Side-chain substitutions in a minibinder against holo-[acyl-carrier-protein] synthase

Holo-[acyl-carrier-protein] synthase is the enzyme that transfers a phosphopantetheine group from coenzyme A to acyl carrier protein. The site considered here is mostly helical, with a short stretch of strand and a glycine-rich loop, and it mixes hydrophobic and charged side chains.

The target sequence is: MILGIGLDIVELERIKKALDKNHDAFSKRILTTSELVEWQEISNEGRKVEFLAGRFAVKEAAAKAFGTGIGEVSFQDVCVFKDAKGKPGIHLTGNAKKMAAEMAVEQTWVSITHSSTYAIAQVILEKIRT

The starting binder, 90 residues long, is: SEEDLKRLIKELFSLLDDVKRIFGSDESKKLVKNIKKLFKDGEFRDENKYKDIQLEFINLIADNPDISKDDREKVDKAFALYSKLHFKYS

Co-folded model of the target and the binder:
């Protein structure tokens, strides 16, 4: 049973402009500690913007799936990872984890795609019964 | 309801006045003025304006790391309420 769905699209140029204003502080606001480690190892500046935009889009989509948008769900509440096959997923912490438990969320699904101009992400919150 | 919306907007404007006082910068004053205008014009639902405002909040906080914990909570509450209004009534 689908409990929530969220979709987000973000312009890479919008993220680049925000980064150009305050590179370290902006990225630390969006990315969790583990995501920051991954991001700091990327040498190509275009790929750094793409990575950050993708993570931003996932976190926005997750917050939309909860029905709140970013606010009650913070950027730090959602950690994006990739499994051994490169498939994206999320770990929920803090208030987002509490909200997921209250909604009886049992599974999350994540999809990320991008072009030269946009990052797009979708998040589905699901209750699965066996 | 429409009455709940009016009450929440009034609460938001009070929190935005706190944001303006906390930072005291021309940047924060412009941000607060722009948000209030969006609600007066009925344009707070626009996704592009929401993303611009979100990034402005992020950078305003990033530029002022020494604000108190209590003041930071007020700023976060202001954005959270703006975000709620944007998504609930869009």
């Amino acid at each position: 049973m689908i409990l929530g769905i969220g979709l987000d699209i973000v312009e890479l140029e919008r993220i680049k402009k925000a980064l150009d204003k305050n590179h370290d502080a902006f990225s630390k606001r969006i990315l969790t500690t583990s995501e920051l480690v991954e991001w700091q190892e990327i040498s190509n500046e275009g790929r750094k913007v793409e990575f950050l935009a993708g993570r931003f889009a996932v976190k926005e989509a997750a917050a939309k799936a909860f029905g709140t948008g970013i606010g009650e769900v913070s950027f730090q509440d959602v950690c994006v990872f990739k499994d051994a096959k490169g498939k994206p997923g999320i770990h929920l912490t803090g208030n987002a984890k509490k909200m997921a438990a209250e909604m009886a969320v049992e599974q999350t699904w994540v999809s990320i795609t991008h072009s030269s101009t946009y990052a797009i992400a979708q998040v589905i919150l699901e209750k699965i019964r066996t | 309801s429409e009455e709940d919306l009016k009450r929440l907007i009034k609460e938001l404007f009070s929190l935005l006045d706190d944001v303006k006082r906390i930072f005291g910068s021309d940047e924060s004053k412009k941000l607060v003025k722009n948000i209030k205008k969006l609600f007066k014009d009925g344009e707070f639902r626009d996704e592009n304006k929401y993303k611009d405002i979100q990034l402005e909040f992020i950078n305003l906080i990033a530029d002022n790391p020494d604000i108190s914990k209590d003041d930071r909570e007020k700023v976060d509450k202001a954005f959270a309420l703006y975000s709620k209004l944007h998504f609930k009534y869009s």

All structures here are models, and the effects on binding are computed estimates that no experiment has tested.

The binder's third helix runs from target Asp8 and Arg14 across the aromatic rings of Phe26, Phe56 and Phe75. Its fourth helix meets the target loop spanning Gly67 to Gly71. Each mutant is made from, and compared with, the best design so far, called the working design.

We begin with binder leucine 55 to valine. The leucine, in helix 3, rests against target Arg14, Ala18, Phe26 and Phe56. Predicted affinity shows no real departure from the working design, so leucine stays. Valine reaches only Arg14, and binder Ile58, Ala62 and Asp63 also lose contacts. These losses do not explain the even result, but a smaller hydrophobic residue seems to suffice.

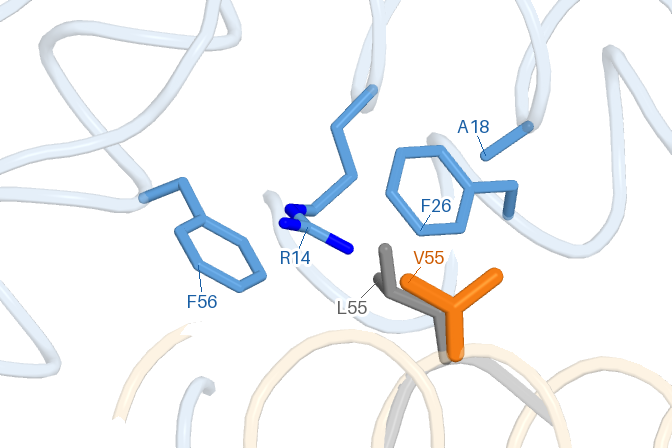
Leucine 55 (gray) to valine (orange), with target Arg14, Ala18, Phe26 and Phe56 in blue. Each close-up shows one of several predicted models, with close polar atoms joined by dashes; the description keeps to bonds found in a majority of the models.

Binder asparagine 59 to isoleucine replaces a helix 3 residue that grazes target Ala18, Lys21, Asn22 and Phe26. For this mutant, computed affinity holds steady, and asparagine remains. Isoleucine settles against Ala18 and Lys21, but the added packing is apparently worth little.

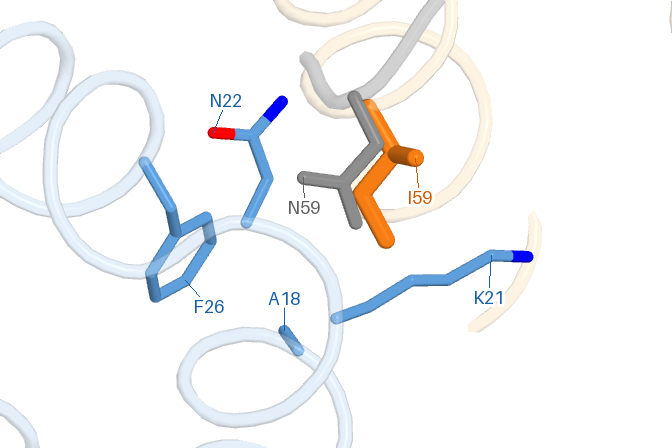
Asparagine 59 to isoleucine, with target Ala18, Lys21, Asn22 and Phe26.

In binder helix 2, glutamate 27 to asparagine removes a charge that only brushes target Lys21. With this substitution, the binder is expected to track the working design closely, and it is not kept. Asparagine has no lasting target contact, suggesting that the glutamate contributes little.

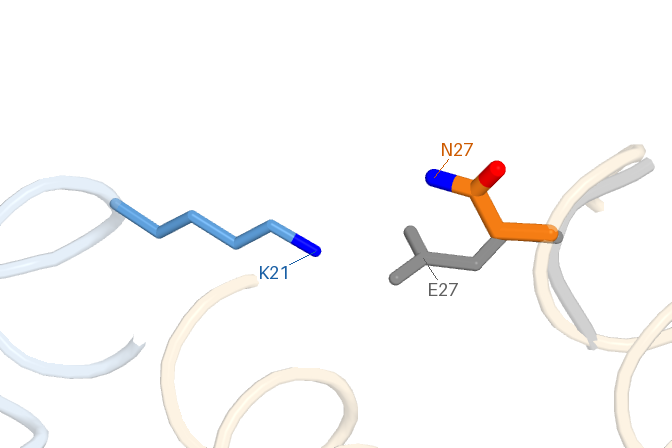
Glutamate 27 to asparagine, with target Lys21.

Binder lysine 69 to proline alters a helix 4 position with no stable target contact. The affinity estimate is about the same, and lysine stays. Proline does not engage the target either. It often disrupts helices, but seems tolerated here.

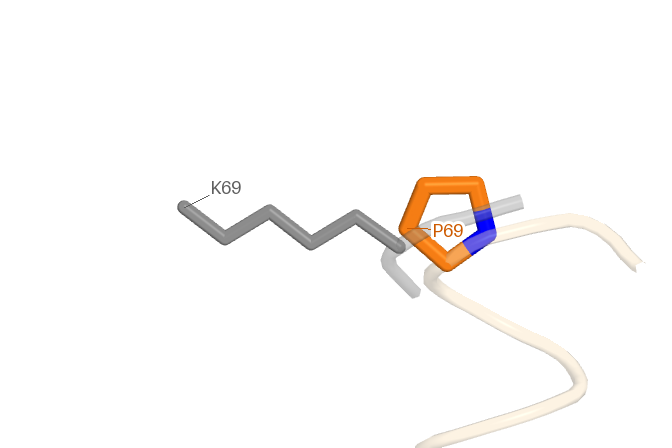
Lysine 69 to proline, with no target residue near enough to draw.

Binder leucine 55 to lysine revisits the side chain lying against target Arg14, Ala18, Phe26 and Phe56. Predicted affinity declines sharply, and leucine is retained. The mutant cannot be placed reliably on the target. Unlike valine, lysine would bury a charge among nonpolar groups and beside a positive arginine, which is the likely problem.

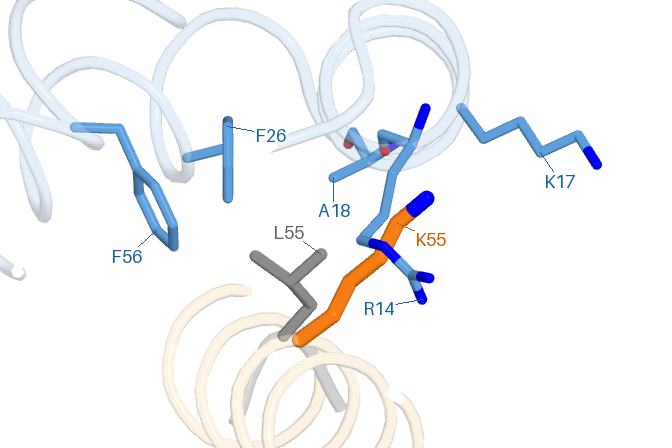
Leucine 55 to lysine, overlaid on the earlier pose, with target Arg14, Lys17, Ala18, Phe26 and Phe56.

Binder asparagine 59 to valine again replaces the amide that skims target Ala18, Lys21, Asn22 and Phe26. With valine included, the binder is expected to match the working design, which stays as it is. Valine touches Ala18, while binder Lys51 loses contact with target Val10. As with isoleucine, nonpolar surface here seems to add little.

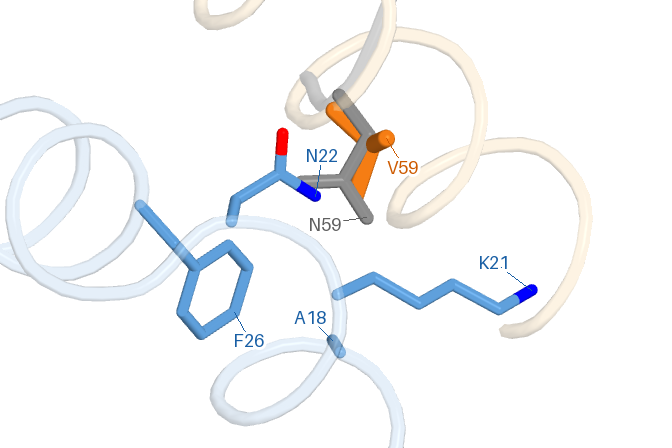
Asparagine 59 to valine, with target Ala18, Lys21, Asn22 and Phe26.

In binder helix 4, phenylalanine 87 to valine removes a ring that lies against target Lys64, Thr68 and Gly69. The affinity prediction is a large improvement, and this mutant becomes the working design. Valine keeps the Thr68 and Gly69 contacts. Elsewhere, binder Lys51 meets target Phe56 and is no longer close to the like-charged Lys64, binder Asn59 hydrogen-bonds to the backbone of target Ala18, and binder Ser83 touches target Gly69. Removing the bulky ring plausibly lets both helices seat better.

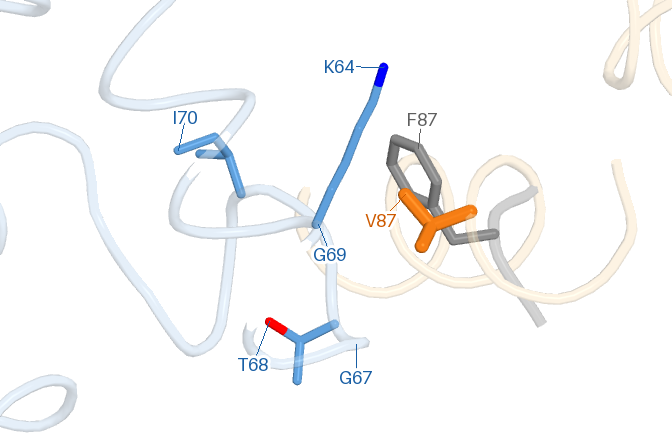
Phenylalanine 87 to valine, with target Lys64 and Gly67 through Ile70.

Binder isoleucine 61 to tryptophan enlarges a helix 3 residue that leans on target Arg29. For this mutant, computed affinity declines, so isoleucine stays. Tryptophan still meets Arg29, and binder Asn59 reaches target Lys21, but binder Val87 loses target Gly69. The large ring may shift the binder at the expense of its fit on the loop.

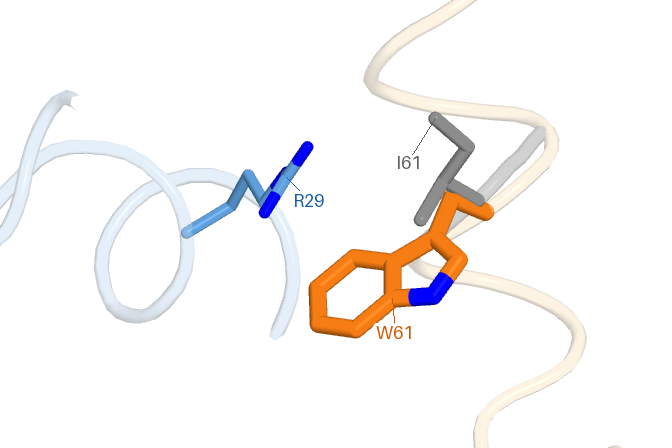
Isoleucine 61 to tryptophan, with target Arg29.

Binder glutamine 54 to isoleucine, in helix 3, removes a hydrogen bond to target Glu60. The mutant is expected to bind much like the working design and is not carried forward. Isoleucine contacts target Phe56, while binder Tyr50 takes up a hydrogen bond to Glu60. Binder Leu55 also gains target Ile15, but binder Lys51 again nears target Lys64. The gains and losses probably cancel.

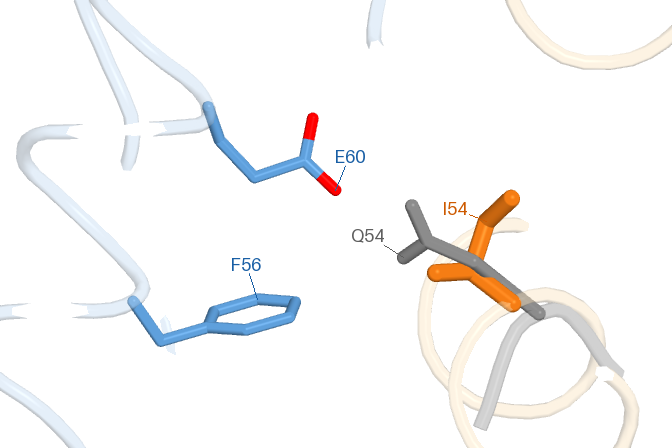
Glutamine 54 to isoleucine, with target Phe56 and Glu60.

Binder glutamate 47 to glutamine neutralizes a helix 3 residue that forms a salt bridge with target Lys64 and sits near the negative Asp8. Predicted affinity shows no appreciable change, and glutamate remains. Glutamine hydrogen-bonds to Asp8, while binder Lys51 loses contacts with target Ile9 and Val10. Relief of repulsion may offset the lost attractions.

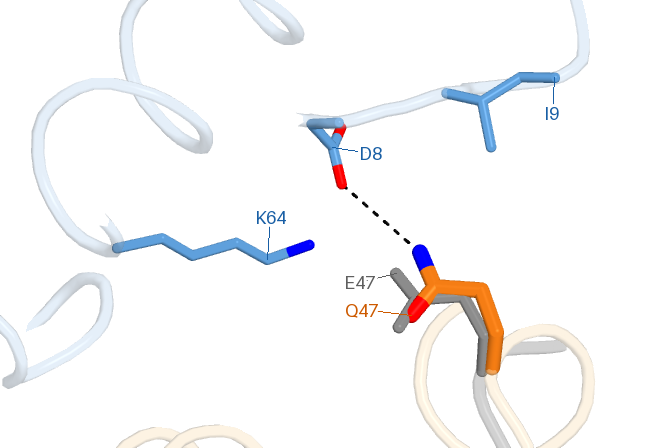
Glutamate 47 to glutamine, with target Asp8, Ile9 and Lys64.

Binder lysine 84 to threonine shortens a helix 4 residue in glancing contact with target Thr68. Modeled affinity holds steady, so lysine stays. Threonine hydrogen-bonds to the Thr68 backbone through both its side chain and its own backbone, and binder Val87 reaches target Gly67. The new bonds may merely replace bonds to water.

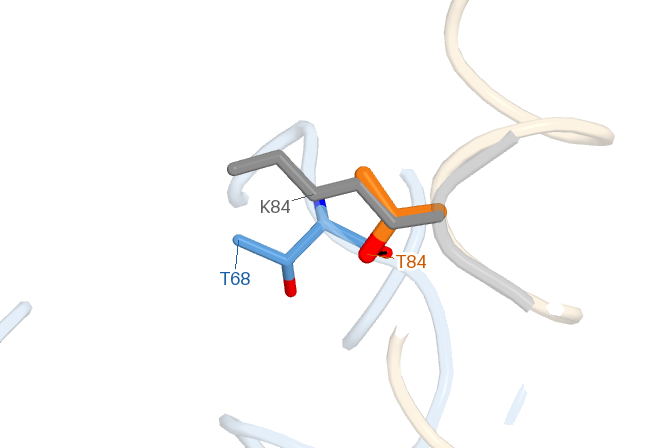
Lysine 84 to threonine, with target Thr68.

Binder asparagine 48 to aspartate puts a charge on a helix 3 residue that hydrogen-bonds to target Arg14. With aspartate, the binder is expected to stay level with the working design, and asparagine is kept. Aspartate forms a salt bridge with Arg14 but lies near target Glu11, whose repulsion probably offsets the gain.

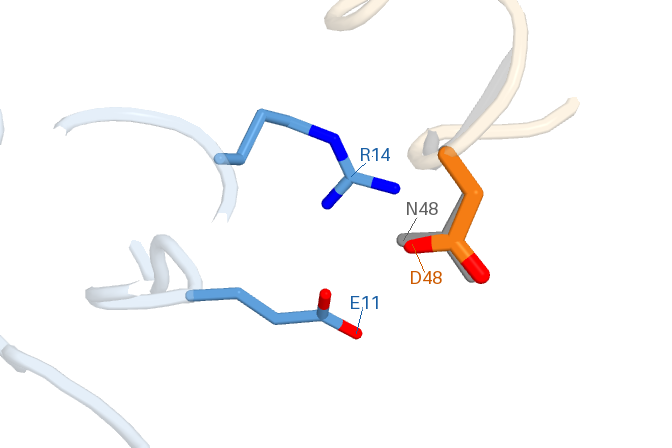
Asparagine 48 to aspartate, with target Glu11 and Arg14.

Binder serine 83 to asparagine lengthens a helix 4 residue that touches target Gly69 and hydrogen-bonds to the Ile70 backbone. The prediction is an improvement in affinity, and Asn83 joins Val87 in the working design. Asparagine keeps the bond to Ile70. Binder Phe79 trades target Ile70 for Phe75, and binder Ile58 gains target Phe56. This hydrophobic packing may outweigh two polar losses, the bridge from binder Glu47 to target Lys64 and the bond from binder Lys51 to the backbone of target Ile9.

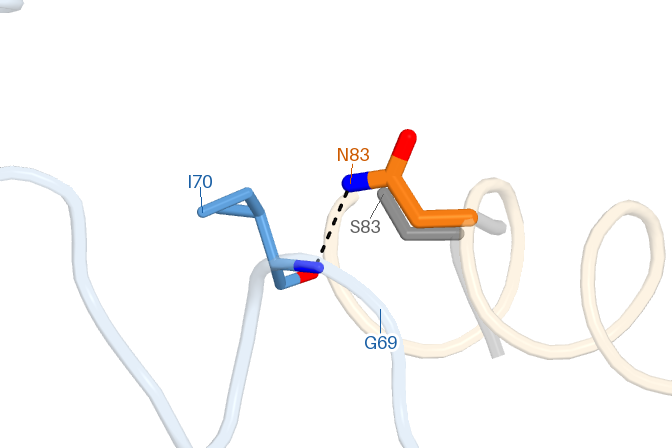
Serine 83 to asparagine, with target Gly69 and Ile70.

Binder glutamate 27 to aspartate shortens a side chain that now forms a salt bridge with target Lys21. For this mutant, computed affinity is essentially unchanged, and glutamate stays. Aspartate makes no persistent target contact, so the bridge appears dispensable, in keeping with the asparagine result here.

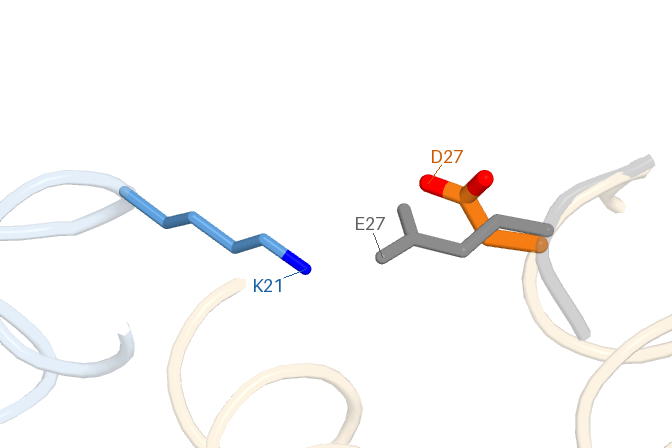
Glutamate 27 to aspartate, with target Lys21.

Binder leucine 55 to arginine replaces a residue now nestled among target Arg14, Ile15, Ala18, Phe26 and Phe56. With arginine present, the binder is expected to fall far short of the working design, so leucine remains. No trustworthy bound arrangement emerges. As with lysine, a long, positive side chain probably cannot be accommodated in this largely nonpolar pocket.

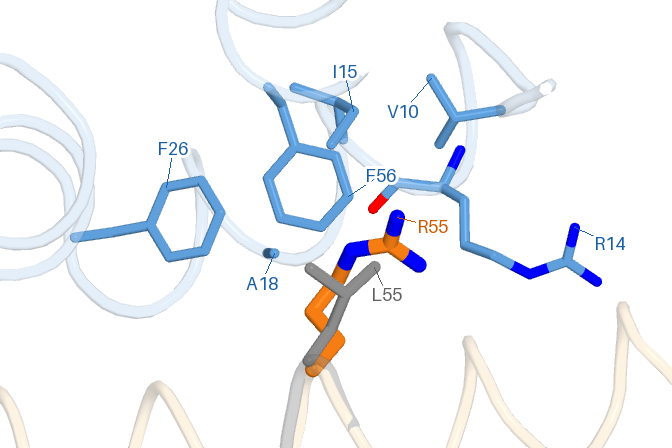
Leucine 55 to arginine, overlaid on the earlier pose, with target Val10, Arg14, Ile15, Ala18, Phe26 and Phe56.

Binder asparagine 48 to aspartate comes up again, now alongside Asn83. Here the original side chain both hydrogen-bonds to target Arg14 and rests against it. Predicted affinity shows no departure from the working design, which keeps asparagine. Aspartate retains the packing and again pairs with Arg14 near target Glu11, suggesting the same electrostatic trade.

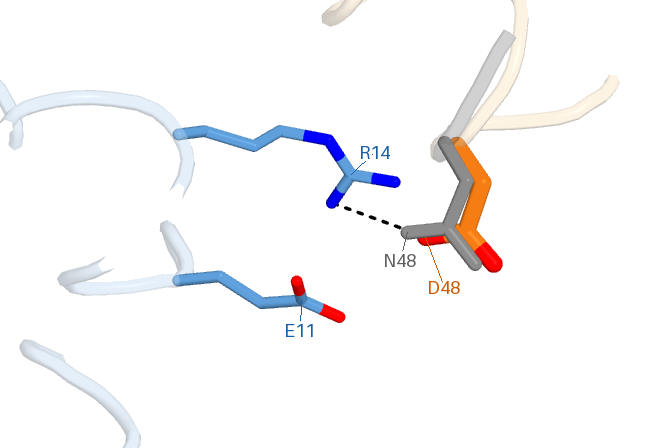
Asparagine 48 to aspartate, with target Glu11 and Arg14.

Binder asparagine 83 to histidine replaces the amide bonded to the backbone of target Ile70. Computed affinity declines steeply, and asparagine stays. The bound position is too uncertain for contacts to be read. Since serine and asparagine both fit, the rigid ring may be too bulky or poorly angled to bond with the loop.

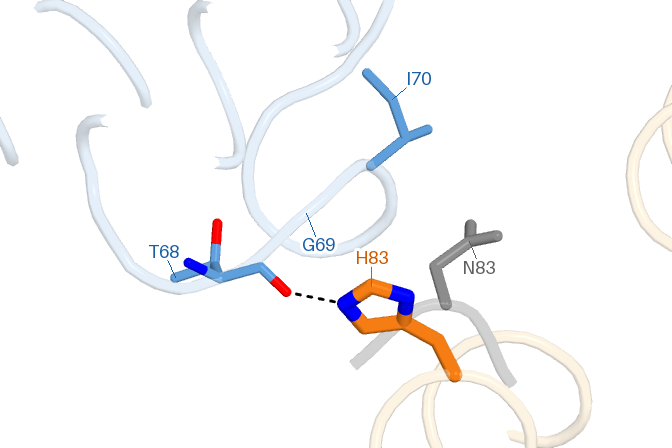
Asparagine 83 to histidine, overlaid on the earlier pose, with target Thr68, Gly69 and Ile70.

Binder glutamate 2 to isoleucine changes a helix 1 residue with no regular target contact. The mutant is expected to track the working design closely and is set aside. Isoleucine also stays out of the interface, which likely explains the result.

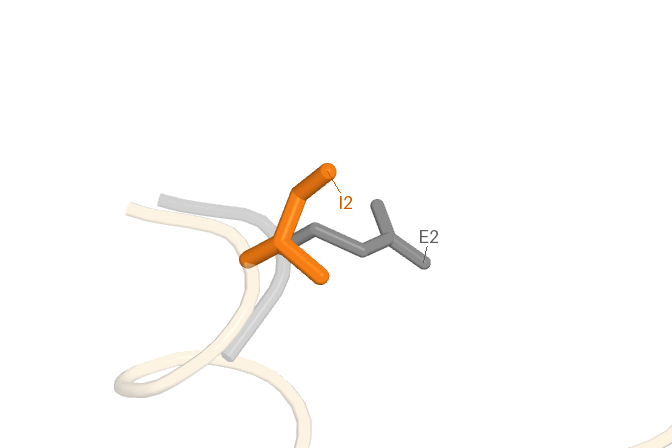
Glutamate 2 to isoleucine, with no target residue near enough to draw.

Binder lysine 51 to arginine alters a helix 3 residue that forms a salt bridge with target Asp8 and lies against Val10, Arg14 and Phe56. The affinity estimate improves on the working design, and the substitution is kept. Arginine bridges to both Asp8 and target Glu60 and still touches Arg14 and Phe56, though it loses Val10 and approaches the positive target Lys64. Its broad guanidinium group can span two carboxylates, which probably outweighs those costs.

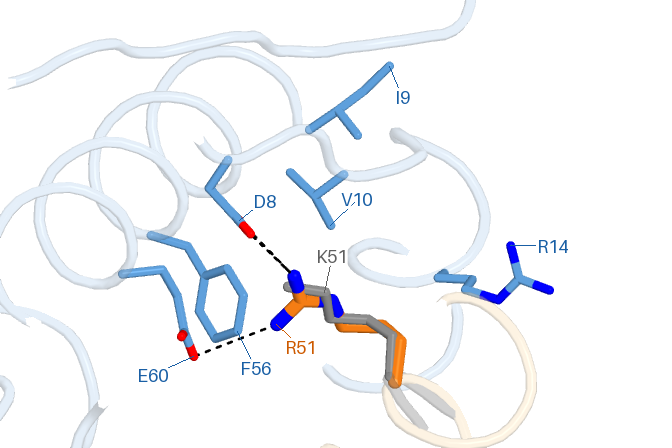
Lysine 51 to arginine, with target Asp8, Ile9, Val10, Arg14, Phe56 and Glu60.

The best design overall combines phenylalanine 87 to valine, serine 83 to asparagine and lysine 51 to arginine. It is predicted to bind far better than the start, and its interface is modeled with confidence.

Its sequence is: SEEDLKRLIKELFSLLDDVKRIFGSDESKKLVKNIKKLFKDGEFRDENKYRDIQLEFINLIADNPDISKDDREKVDKAFALYNKLHVKYS

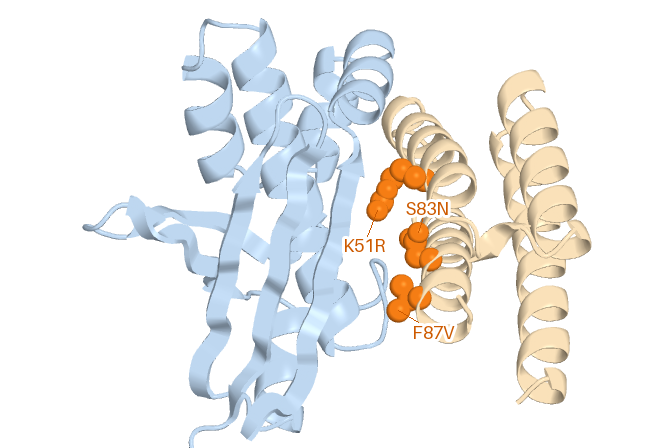
The whole final complex, with the target pale blue, the binder pale orange and the substituted side chains as orange spheres.

Against this target, the predictions favor a hydrophobic center on binder helix 3, where Leu55 and Ile58 together cover target Phe26, Phe56 and Phe75. Valine is tolerated at position 55, whereas lysine and arginine are strongly disfavored. Charge belongs beside this center, with binder Arg51 spanning target Asp8 and Glu60, and binder Asp52 and Asn48 engaging target Arg14.

Along the target's glycine-rich loop, the predictions favor modest side chains on helix 4: asparagine at binder position 83 to bond with the loop backbone, and valine at 87. The rings to avoid are histidine at 83, phenylalanine at 87 and, on helix 3, tryptophan at 61. The substitutions tried at binder positions 2, 27, 47, 48, 54, 59, 69 and 84 leave predicted binding about the same, even when they add a contact.